A cysteine in a loop, flanked by an isoleucine and a glutamine, marked this site on an HNH domain-containing protein. Beside the loop, helices offered leucines and a tyrosine among charged side chains. The binder was a nanobody, numbered here sequentially along its chain.

Target: MKSIIPGEDDKRCFICQKYGPEHVHHCLHGPYRWLADKYGLTVHLCVSCHMLLHDKGRYDRELEALAQEAFESKYSHEEFMQIFQKNWR

Starting nanobody: QVQLQESGGGLVQAGGSLRLSCAASGTSSSIFAMGWYRQAPGKEREFVATILEDGGTNYADSVKGRFTISRDNAKNTVYLQMNSLKPEDTAVYYCAVLGLAPLFKRYWGQGTQVTVSS

This is the structural model for those sequences.
């Protein structure tokens, strides 16, 4: 599914806007990764930004919150809690 | 309501240096990434450098080794130290910030002219 994250597209890195990103980052992890894929809770990243996010995991909380906000903007908070059964906000 | 104030542009001879500054106000606790972009006449705006809240950096290949991005989180200010300037670096330089969750909204400055003469 195409991403529903505001400001995301497949032509520019979500973070630095450099043209030609090669990595898809799932904003939810582990058991929730397939739901992120299903509902388009993904962003495209260039190699450098992808490595920065993965090496330290420092922005996981921020991207998880972004994913929930994007989902709830399109669907609802109640629907998010029913499907994901967790709150990242 | 994020406001970006750019400064430091000007005219410089090839081989010279300039330091650009951009101060962000309005949502200082929400800034995830700060960066510099440039647009030369007749060309599209291109990425120059970005710095994340934790200090991680990314540079365009054309400026690696010559430009250094830094930020002062207490002042929500991003800097671009430009050394060994070339005529090809002539452009309007734009500051941009990416706000943190829940919105991840991007804001742009109005630009500052950098002109490098031979």
């Amino acid at each position: 599914m195409k991403s529903i994250i505001p400001g995301e597209d497949d032509k520019r890195c979500f973070i630095c806007q450099k043209y030609g990103p090669e990595h898809v980052h799932h904003c939810l992890h582990g058991p929730y990764r397939w739901l992120a894929d299903k509902y388009g809770l993904t962003v495209h990243l260039c190699v450098s930004c992808h490595m920065l996010l993965h090496d330290k995991g420092r922005y996981d909380r921020e991207l998880e919150a972004l994913a929930q906000e994007a989902f709830e903007s399109k669907y609802s908070h109640e629907e998010f809690m029913q499907i994901f059964q967790k709150n990242w906000r | 309501q994020v406001q970006l104030q750019e400064s430091g542009g000007g005219l410089v001879q090839a081989g010279g240096s300039l330091r650009l500054s951009c101060a962000a106000s309005g949502t200082s606790s929400s800034i995830f990434a700060m960066g510099w972009y440039r647009q030369a006449p007749g060309k599209e705006r291109e990425f120059v450098a970005t710095i994340l809240e934790d200090g991680g950096t990314n540079y365009a290949d054309s400026v690696k080794g010559r430009f250094t991005i830094s930020r002062d989180n207490a002042k929500n200010t991003v800097y671009l130290q430009m050394n060994s300037l070339k005529p090809e670096d002539t452009a309007v330089y734009y500051c941009a910030v990416l706000g943190l969750a829940p919105l991840f909204k991007r804001y742009w400055g109005q630009g500052t002219q950098v002109t490098v003469s031979s």

The nanobody's Tyr37, Phe47 and Thr50 gathered around the target's Cys16, while its CDR3 loop spanned the target's Phe14, Ile15 and the helix bearing Glu62. All structures and changes in binding came from a predictive model, with nothing measured in the laboratory. Each step was compared with the parent, the best design up to that point.

## Step 1: A33D, L103I, F104R

The binder's Ala33 grazed the target's Ile15, Leu103 brushed Leu66, and Phe104 lay against Phe14, Glu62, Leu63 and Leu66. With A33D, L103I and F104R, the design ranked far worse and could not be placed reliably. Charges on largely nonpolar surfaces were a plausible cause, though no single substitution could be blamed.

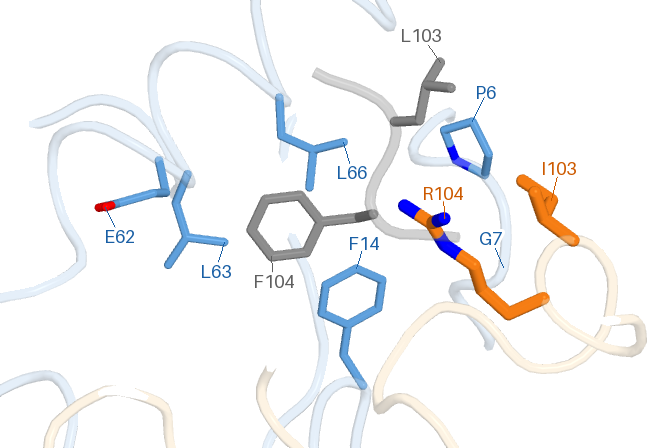
F104R and L103I near target Phe14, Glu62, Leu63 and Leu66, with the variant laid onto the parent's pose (old side chains gray, new orange, target residues blue). Dashes in these pictures mark polar contacts in a single prediction; a bond that most other predictions lack is treated as absent in the text.

## Step 2: N58D, F104Y

N58D altered a CDR2 residue hydrogen-bonded to the target's Ser48, and F104Y added a hydroxyl to the ring beside its Phe14. The modelled interaction became far weaker, with no dependable pose. Either the new charge or a hydroxyl among leucines may have been costly.

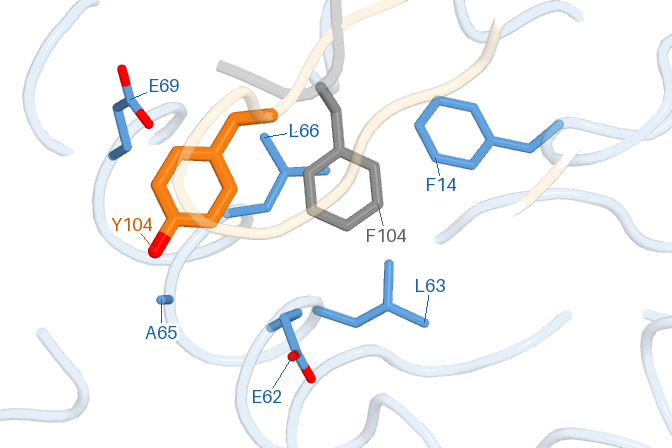
F104Y with target Phe14, Glu62, Leu63 and Leu66.

## Step 3: F32L, Y59E, P102S

In CDR1, Phe32 rested on the target's Ile15, Leu53 and Tyr59; the binder's own Tyr59 and Pro102 had no lasting contacts. F32L, Y59E and P102S together ranked better and became the parent. Leu32 kept the target's Ile15 and Tyr59 but exchanged its Leu53 for Leu52. Glu59 just reached the target's Lys18, and Ser102 stayed clear. A better nonpolar fit or charge attraction might have helped, but these were not separated.

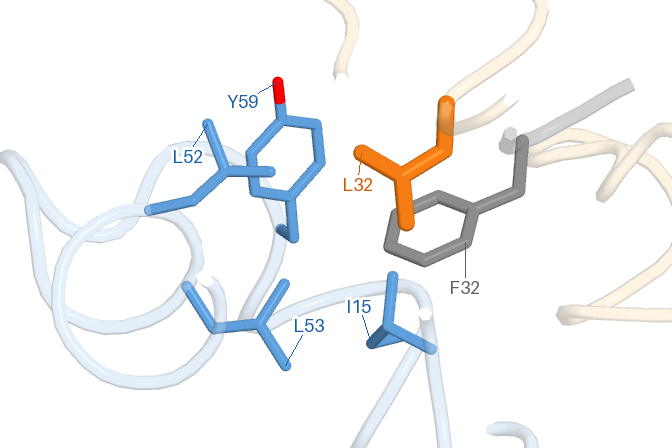
F32L with target Ile15, Leu52, Leu53 and Tyr59.

## Step 4: E53F, E59P

E53F replaced a CDR2 glutamate hydrogen-bonded to the target's Tyr59, and E59P the one near its Lys18. By the model, binding became far less likely. Phe53 leaned on the target's Arg58, Pro59 still skimmed Lys18, and the binder's Leu32 and Asp54 left the target's Leu52. The lost hydrogen bond or proline's backbone constraint could have been responsible.

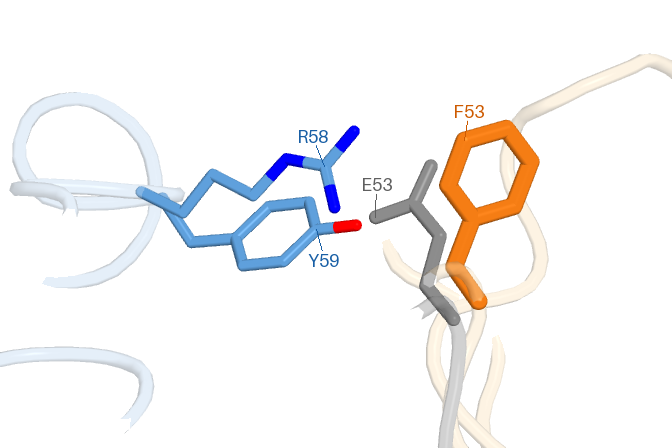
E53F with target Arg58 and Tyr59.

## Step 5: T50N, L98V, R106Y

T50N, L98V and R106Y all involved the target's loop: Thr50 hydrogen-bonded to the Cys16 backbone, Leu98 touched Ile15, and Arg106 bonded to the backbone of Phe14 and Ile15. The variant ranked far worse, and its position was uncertain. Several holds on that loop had probably been disturbed at once.

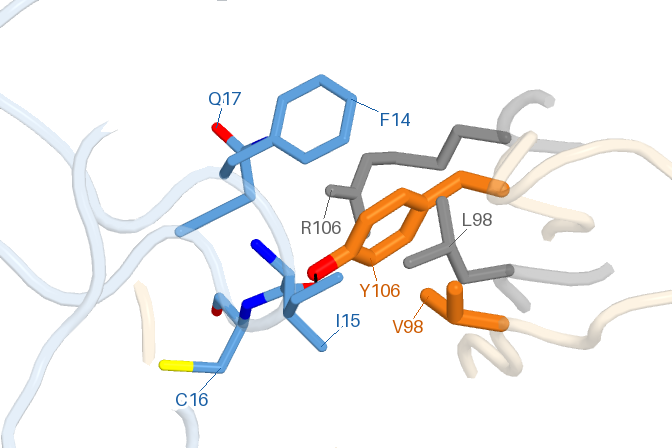
R106Y and L98V with target Phe14, Ile15, Cys16 and Gln17.

## Step 6: L103F

L103F enlarged a CDR3 residue lying along the target's Glu62, Ala65 and Leu66. The modelled interaction weakened. The ring touched Ala65, Leu66 and Glu69 instead, and the binder's Leu32 lost the target's Leu52. Although Glu53 gained a salt bridge to the target's Arg58, the bulk seemed to shift the binder unfavorably.

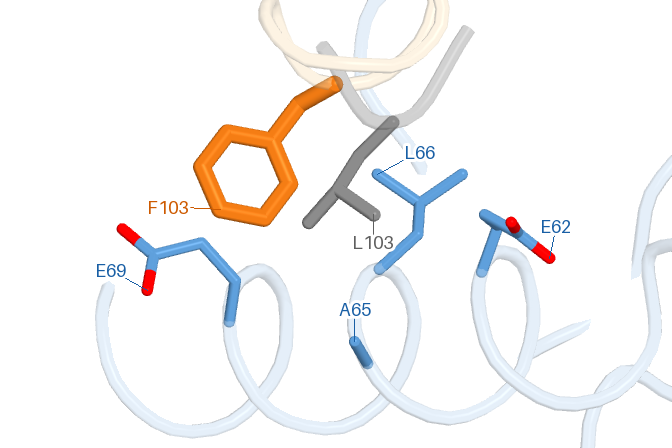
L103F with target Glu62, Ala65, Leu66 and Glu69.

## Step 7: D54F, L100Y, R106K

The binder's Asp54 met the target's Leu52, Leu100 met its Tyr59 and Glu62, and Arg106 held its loop backbone. D54F, L100Y and R106K left the design far less likely to bind, by the model, and without a credible pose. The rings may have crowded the interface, or lysine may have failed to reproduce arginine's hydrogen bonds.

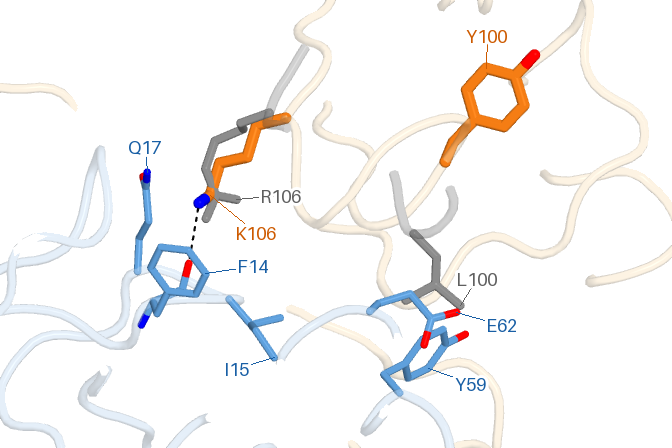
R106K and L100Y with target Phe14, Ile15, Gln17, Tyr59 and Glu62.

## Step 8: N58V

The binder's Asn58 now only brushed the target's Cys16, Lys18, Cys46 and Ser48. N58V strengthened the modelled interaction and was carried forward. Valine settled against Cys16, Lys18 and Cys46, and the neighboring Glu59 gained a backbone hydrogen bond to Lys18. A compact nonpolar group apparently suited the cysteines better than an amide.

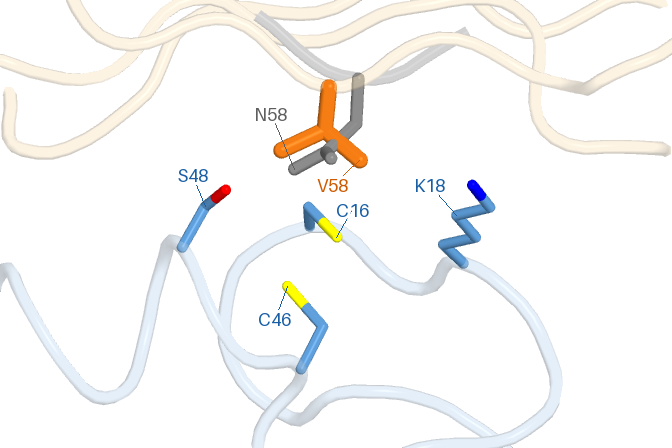
N58V with target Cys16, Lys18, Cys46 and Ser48.

## Step 9: F104D

F104D put a carboxylate where the ring had touched the target's Phe14, Ile15, Glu62, Leu63 and Leu66. It ranked worse. Aspartate contacted only the target's Pro6 and Leu66, and the adjacent Leu103 moved from Ala65 and Leu66 to Leu63. A short, charged group was presumably a poor filling for this hydrophobic patch.

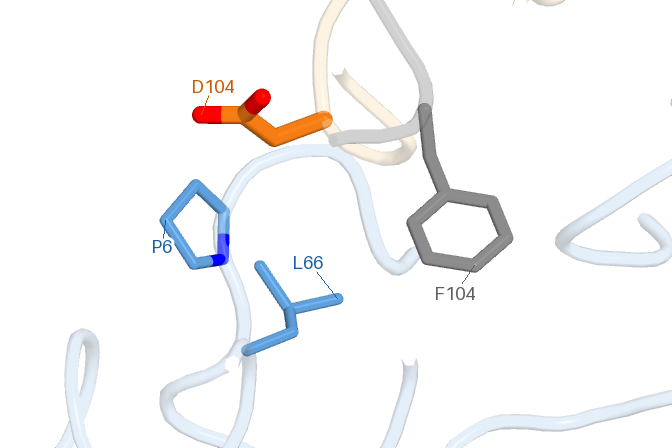
F104D with target Pro6 and Leu66, the parent laid onto the new pose.

## Step 10: R106N

Arg106 hydrogen-bonded to the backbone of the target's Phe14 and Ile15 and lay against Gln17. After R106N alone, the modelled interaction was far weaker and no trustworthy complex emerged. Asparagine probably lacked the reach and the broad hydrogen-bonding head of arginine, a loss that may also have contributed in steps 5 and 7.

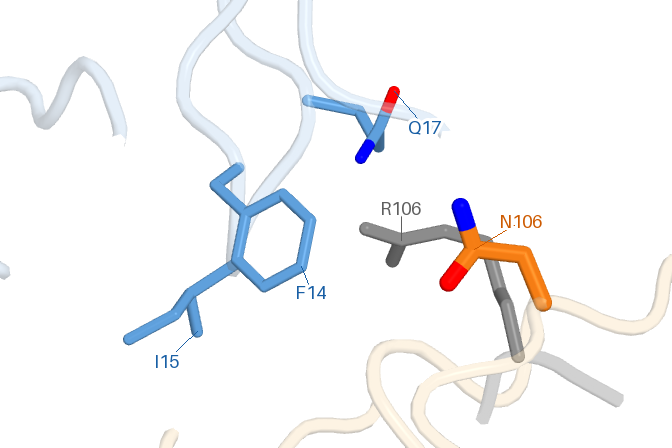
R106N with target Phe14, Ile15 and Gln17.

## Step 11: L32G, L52G

The binder's Leu32 covered the target's Ile15, Leu52 and Tyr59, while its own Leu52 covered the target's Ser48, Cys49 and Leu52. The combination of L32G and L52G ranked far worse, with no settled pose. Removing both side chains likely emptied a hydrophobic cluster and loosened the binder's loops.

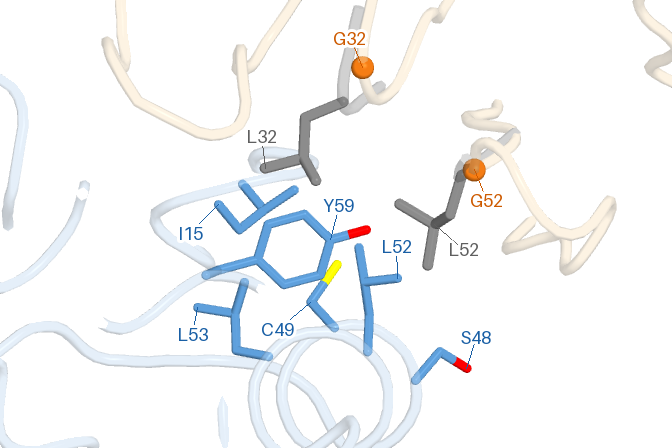
L52G and L32G with target Ile15, Ser48, Cys49, Leu52 and Tyr59, the variant laid onto the parent's pose.

## Step 12: L100I, L103V

L100I and L103V changed the CDR3 leucines lying on the target's Tyr59 and Glu62, and on its Glu62, Ala65 and Leu66, respectively. Binding became less likely, by the model. Neither replacement kept a steady contact, and Phe104 traded the target's Leu66 for Tyr59. Side chains branched nearer the backbone seemed unable to reach the helix as leucine had.

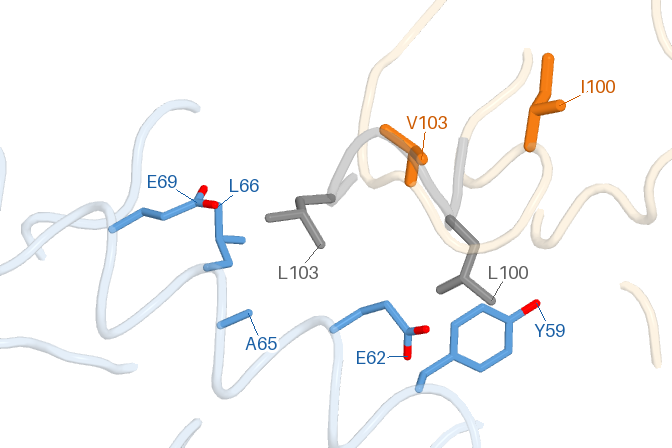
L103V and L100I with target Tyr59, Glu62, Ala65 and Leu66.

## Step 13: L32R

L32R introduced a positive charge where leucine had nestled among the target's Ile15, Leu52 and Tyr59. The design ranked far worse, and the model could not dock it with confidence. This surface had accepted phenylalanine and leucine, so the cost of burying a charge was the likely explanation.

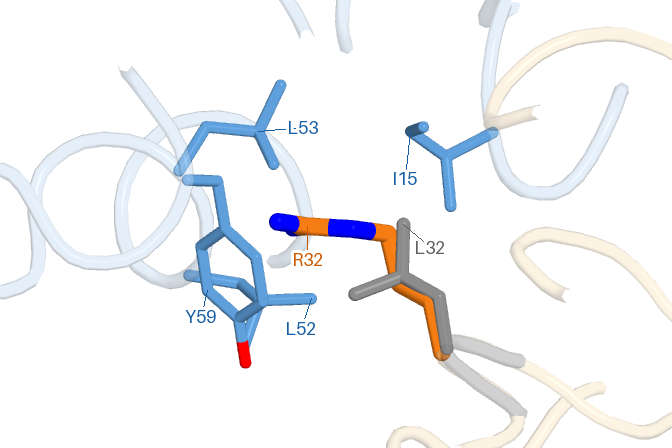
L32R with target Ile15, Leu52, Leu53 and Tyr59, the variant laid onto the parent's pose.

## Step 14: T50D

The binder's Thr50 sat against the target's Cys16. With T50D, the modelled interaction grew far weaker and the pose was unresolved. A carboxylate so close to the cysteine would probably have shed water without finding a compensating partner.

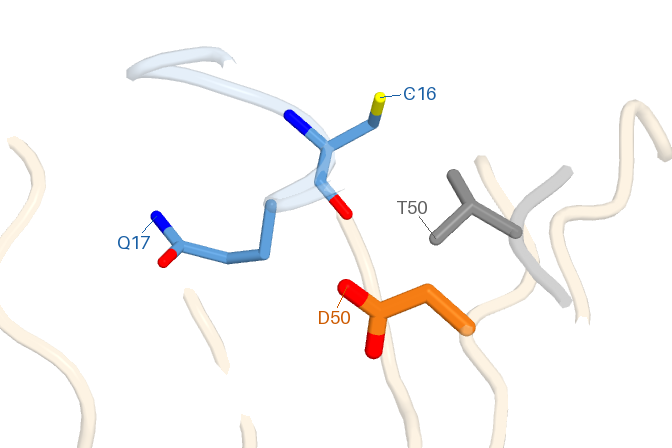
T50D with target Cys16 and Gln17.

## Step 15: G56S, L98M

G56S changed a CDR2 residue with no persistent contact, and L98M a CDR3 residue touching the target's Ile15. The pair ranked better and became the parent. Ser56 stayed off the target and Met98 kept Ile15, while Leu103 lost the target's Leu66 and Phe104 its Ile15. The contacts did not explain the gain.

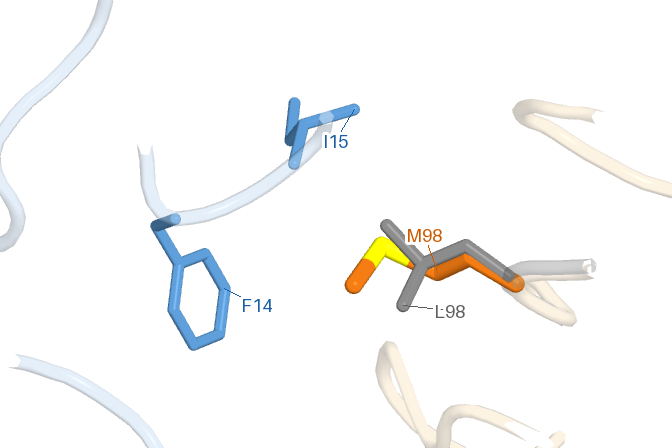
L98M with target Phe14 and Ile15.

## Step 16: V58G, L100I, F104G

In this parent, Val58 lightly touched the target's cysteine region, Leu100 met its Tyr59 and Glu62, and Phe104 occupied the patch around its Phe14. V58G, L100I and F104G made binding far less likely, by the model, and left no reliable pose. The glycines presumably removed too much nonpolar surface, though individual effects were unknown.

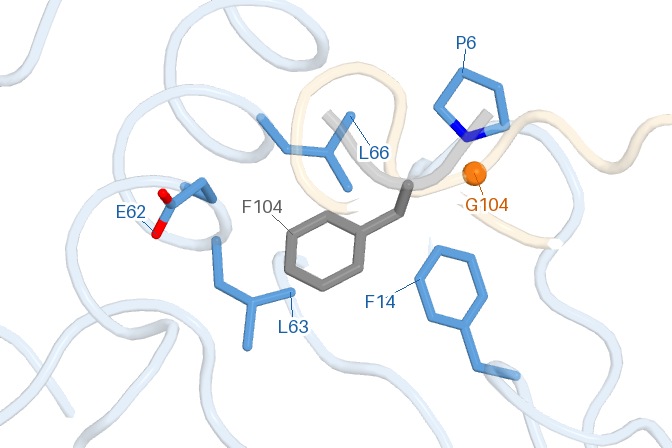
F104G with target Phe14, Glu62, Leu63 and Leu66.

## Step 17: V58Q

V58Q lengthened the residue that skirted the target's Cys16, Lys18, Cys46 and Ser48. The modelled interaction got weaker. Glutamine lay against Ser48 alone, and Glu59 lost its backbone hydrogen bond to the target's Lys18. Like asparagine earlier, a polar amide appeared to fit less well than valine.

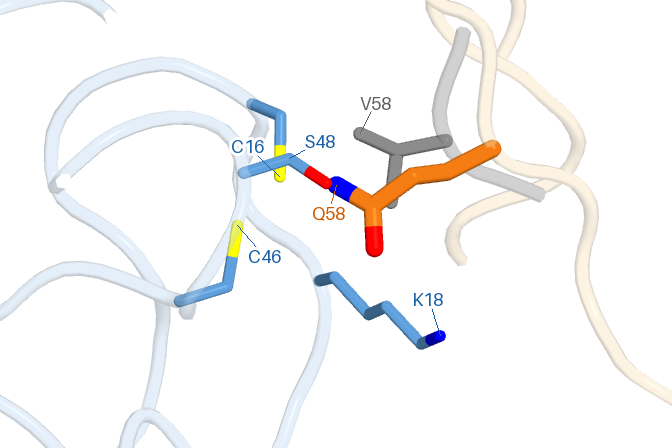
V58Q with target Cys16, Lys18, Cys46 and Ser48.

## Step 18: F104W

F104W enlarged the ring held by the target's Phe14, Glu62, Leu63 and Leu66. The variant ranked worse. Tryptophan retained those partners, added the target's Ile15 and Leu53, and hydrogen-bonded to the Glu62 backbone, but Leu103 slid from Glu62 toward Glu69. A similar shift had followed L103F, suggesting that extra bulk displaced CDR3 despite the added contacts.

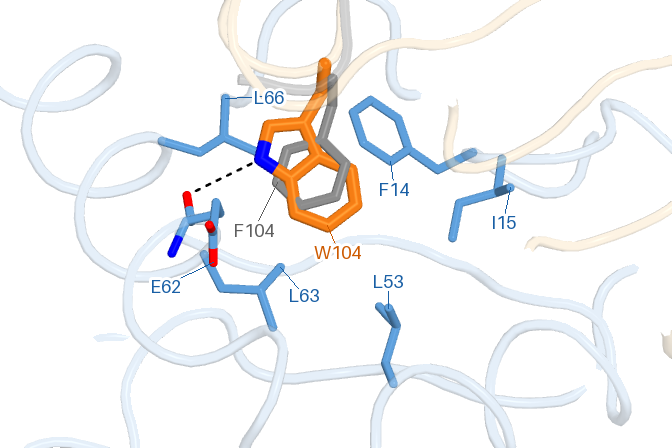
F104W with target Phe14, Ile15, Leu53, Glu62, Leu63 and Leu66.

## Step 19: A33G, T50D, L100F

The binder's Ala33 grazed the target's Ile15, Thr50 touched its Cys16, and Leu100 met its Tyr59 and Glu62. A33G, T50D and L100F ranked far worse, without a convincing pose. T50D had done as much alone in step 14, so little could be learned about the other substitutions.

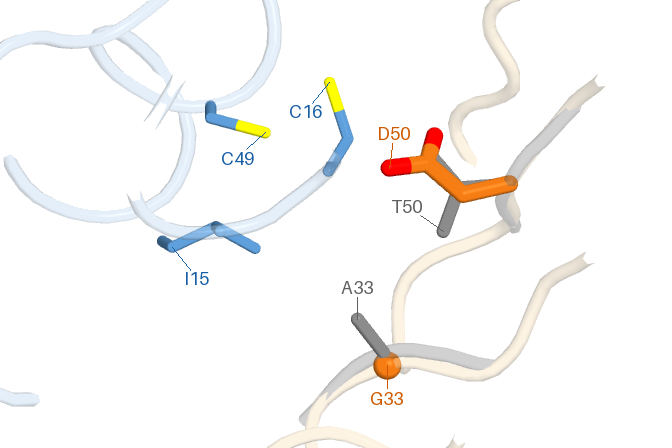
T50D and A33G with target Ile15, Cys16 and Cys49, the variant laid onto the parent's pose.

## The resulting design

The best design came from step 15 and carried F32L, G56S, N58V, Y59E, L98M and P102S. It ranked far better than the start, with a confidently predicted interface.

Final nanobody: QVQLQESGGGLVQAGGSLRLSCAASGTSSSILAMGWYRQAPGKEREFVATILEDGSTVEADSVKGRFTISRDNAKNTVYLQMNSLKPEDTAVYYCAVMGLASLFKRYWGQGTQVTVSS

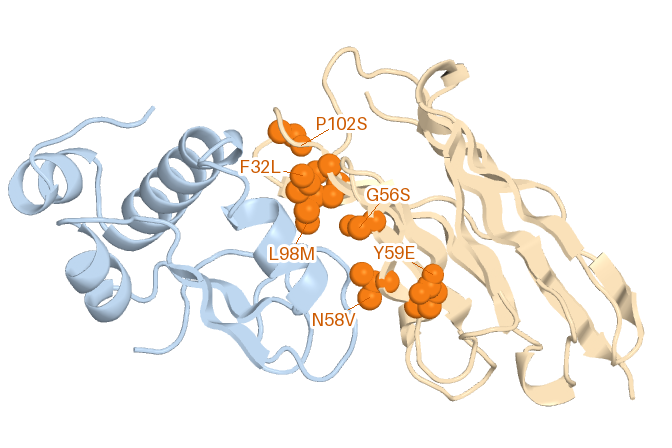
The final complex, with the target pale blue, the binder pale orange and side chains that differ from the start as orange spheres.

At the target's loop, the predictions favored the binder's Arg106 for bonding to the Phe14 and Ile15 backbone, uncharged Thr50 against Cys16, and compact, nonpolar Val58 nearby. Tyr37 and Phe47 also held this loop, and Glu44 and Asp61 formed salt bridges to the target's Arg12 and Lys18, but none of these was varied.

Across Ile15 and the helices, the predictions favored hydrophobic side chains of matched size: leucine at binder positions 32 and 103 and phenylalanine at 104. Leu52, Met98, Leu100 and the hydrogen-bonding Glu53 were supported only by combined substitutions. The model argued against arginine at 32, aspartate at 50 or 104, amides at 58, asparagine at 106, and larger rings at 103 or 104, even where they added contacts.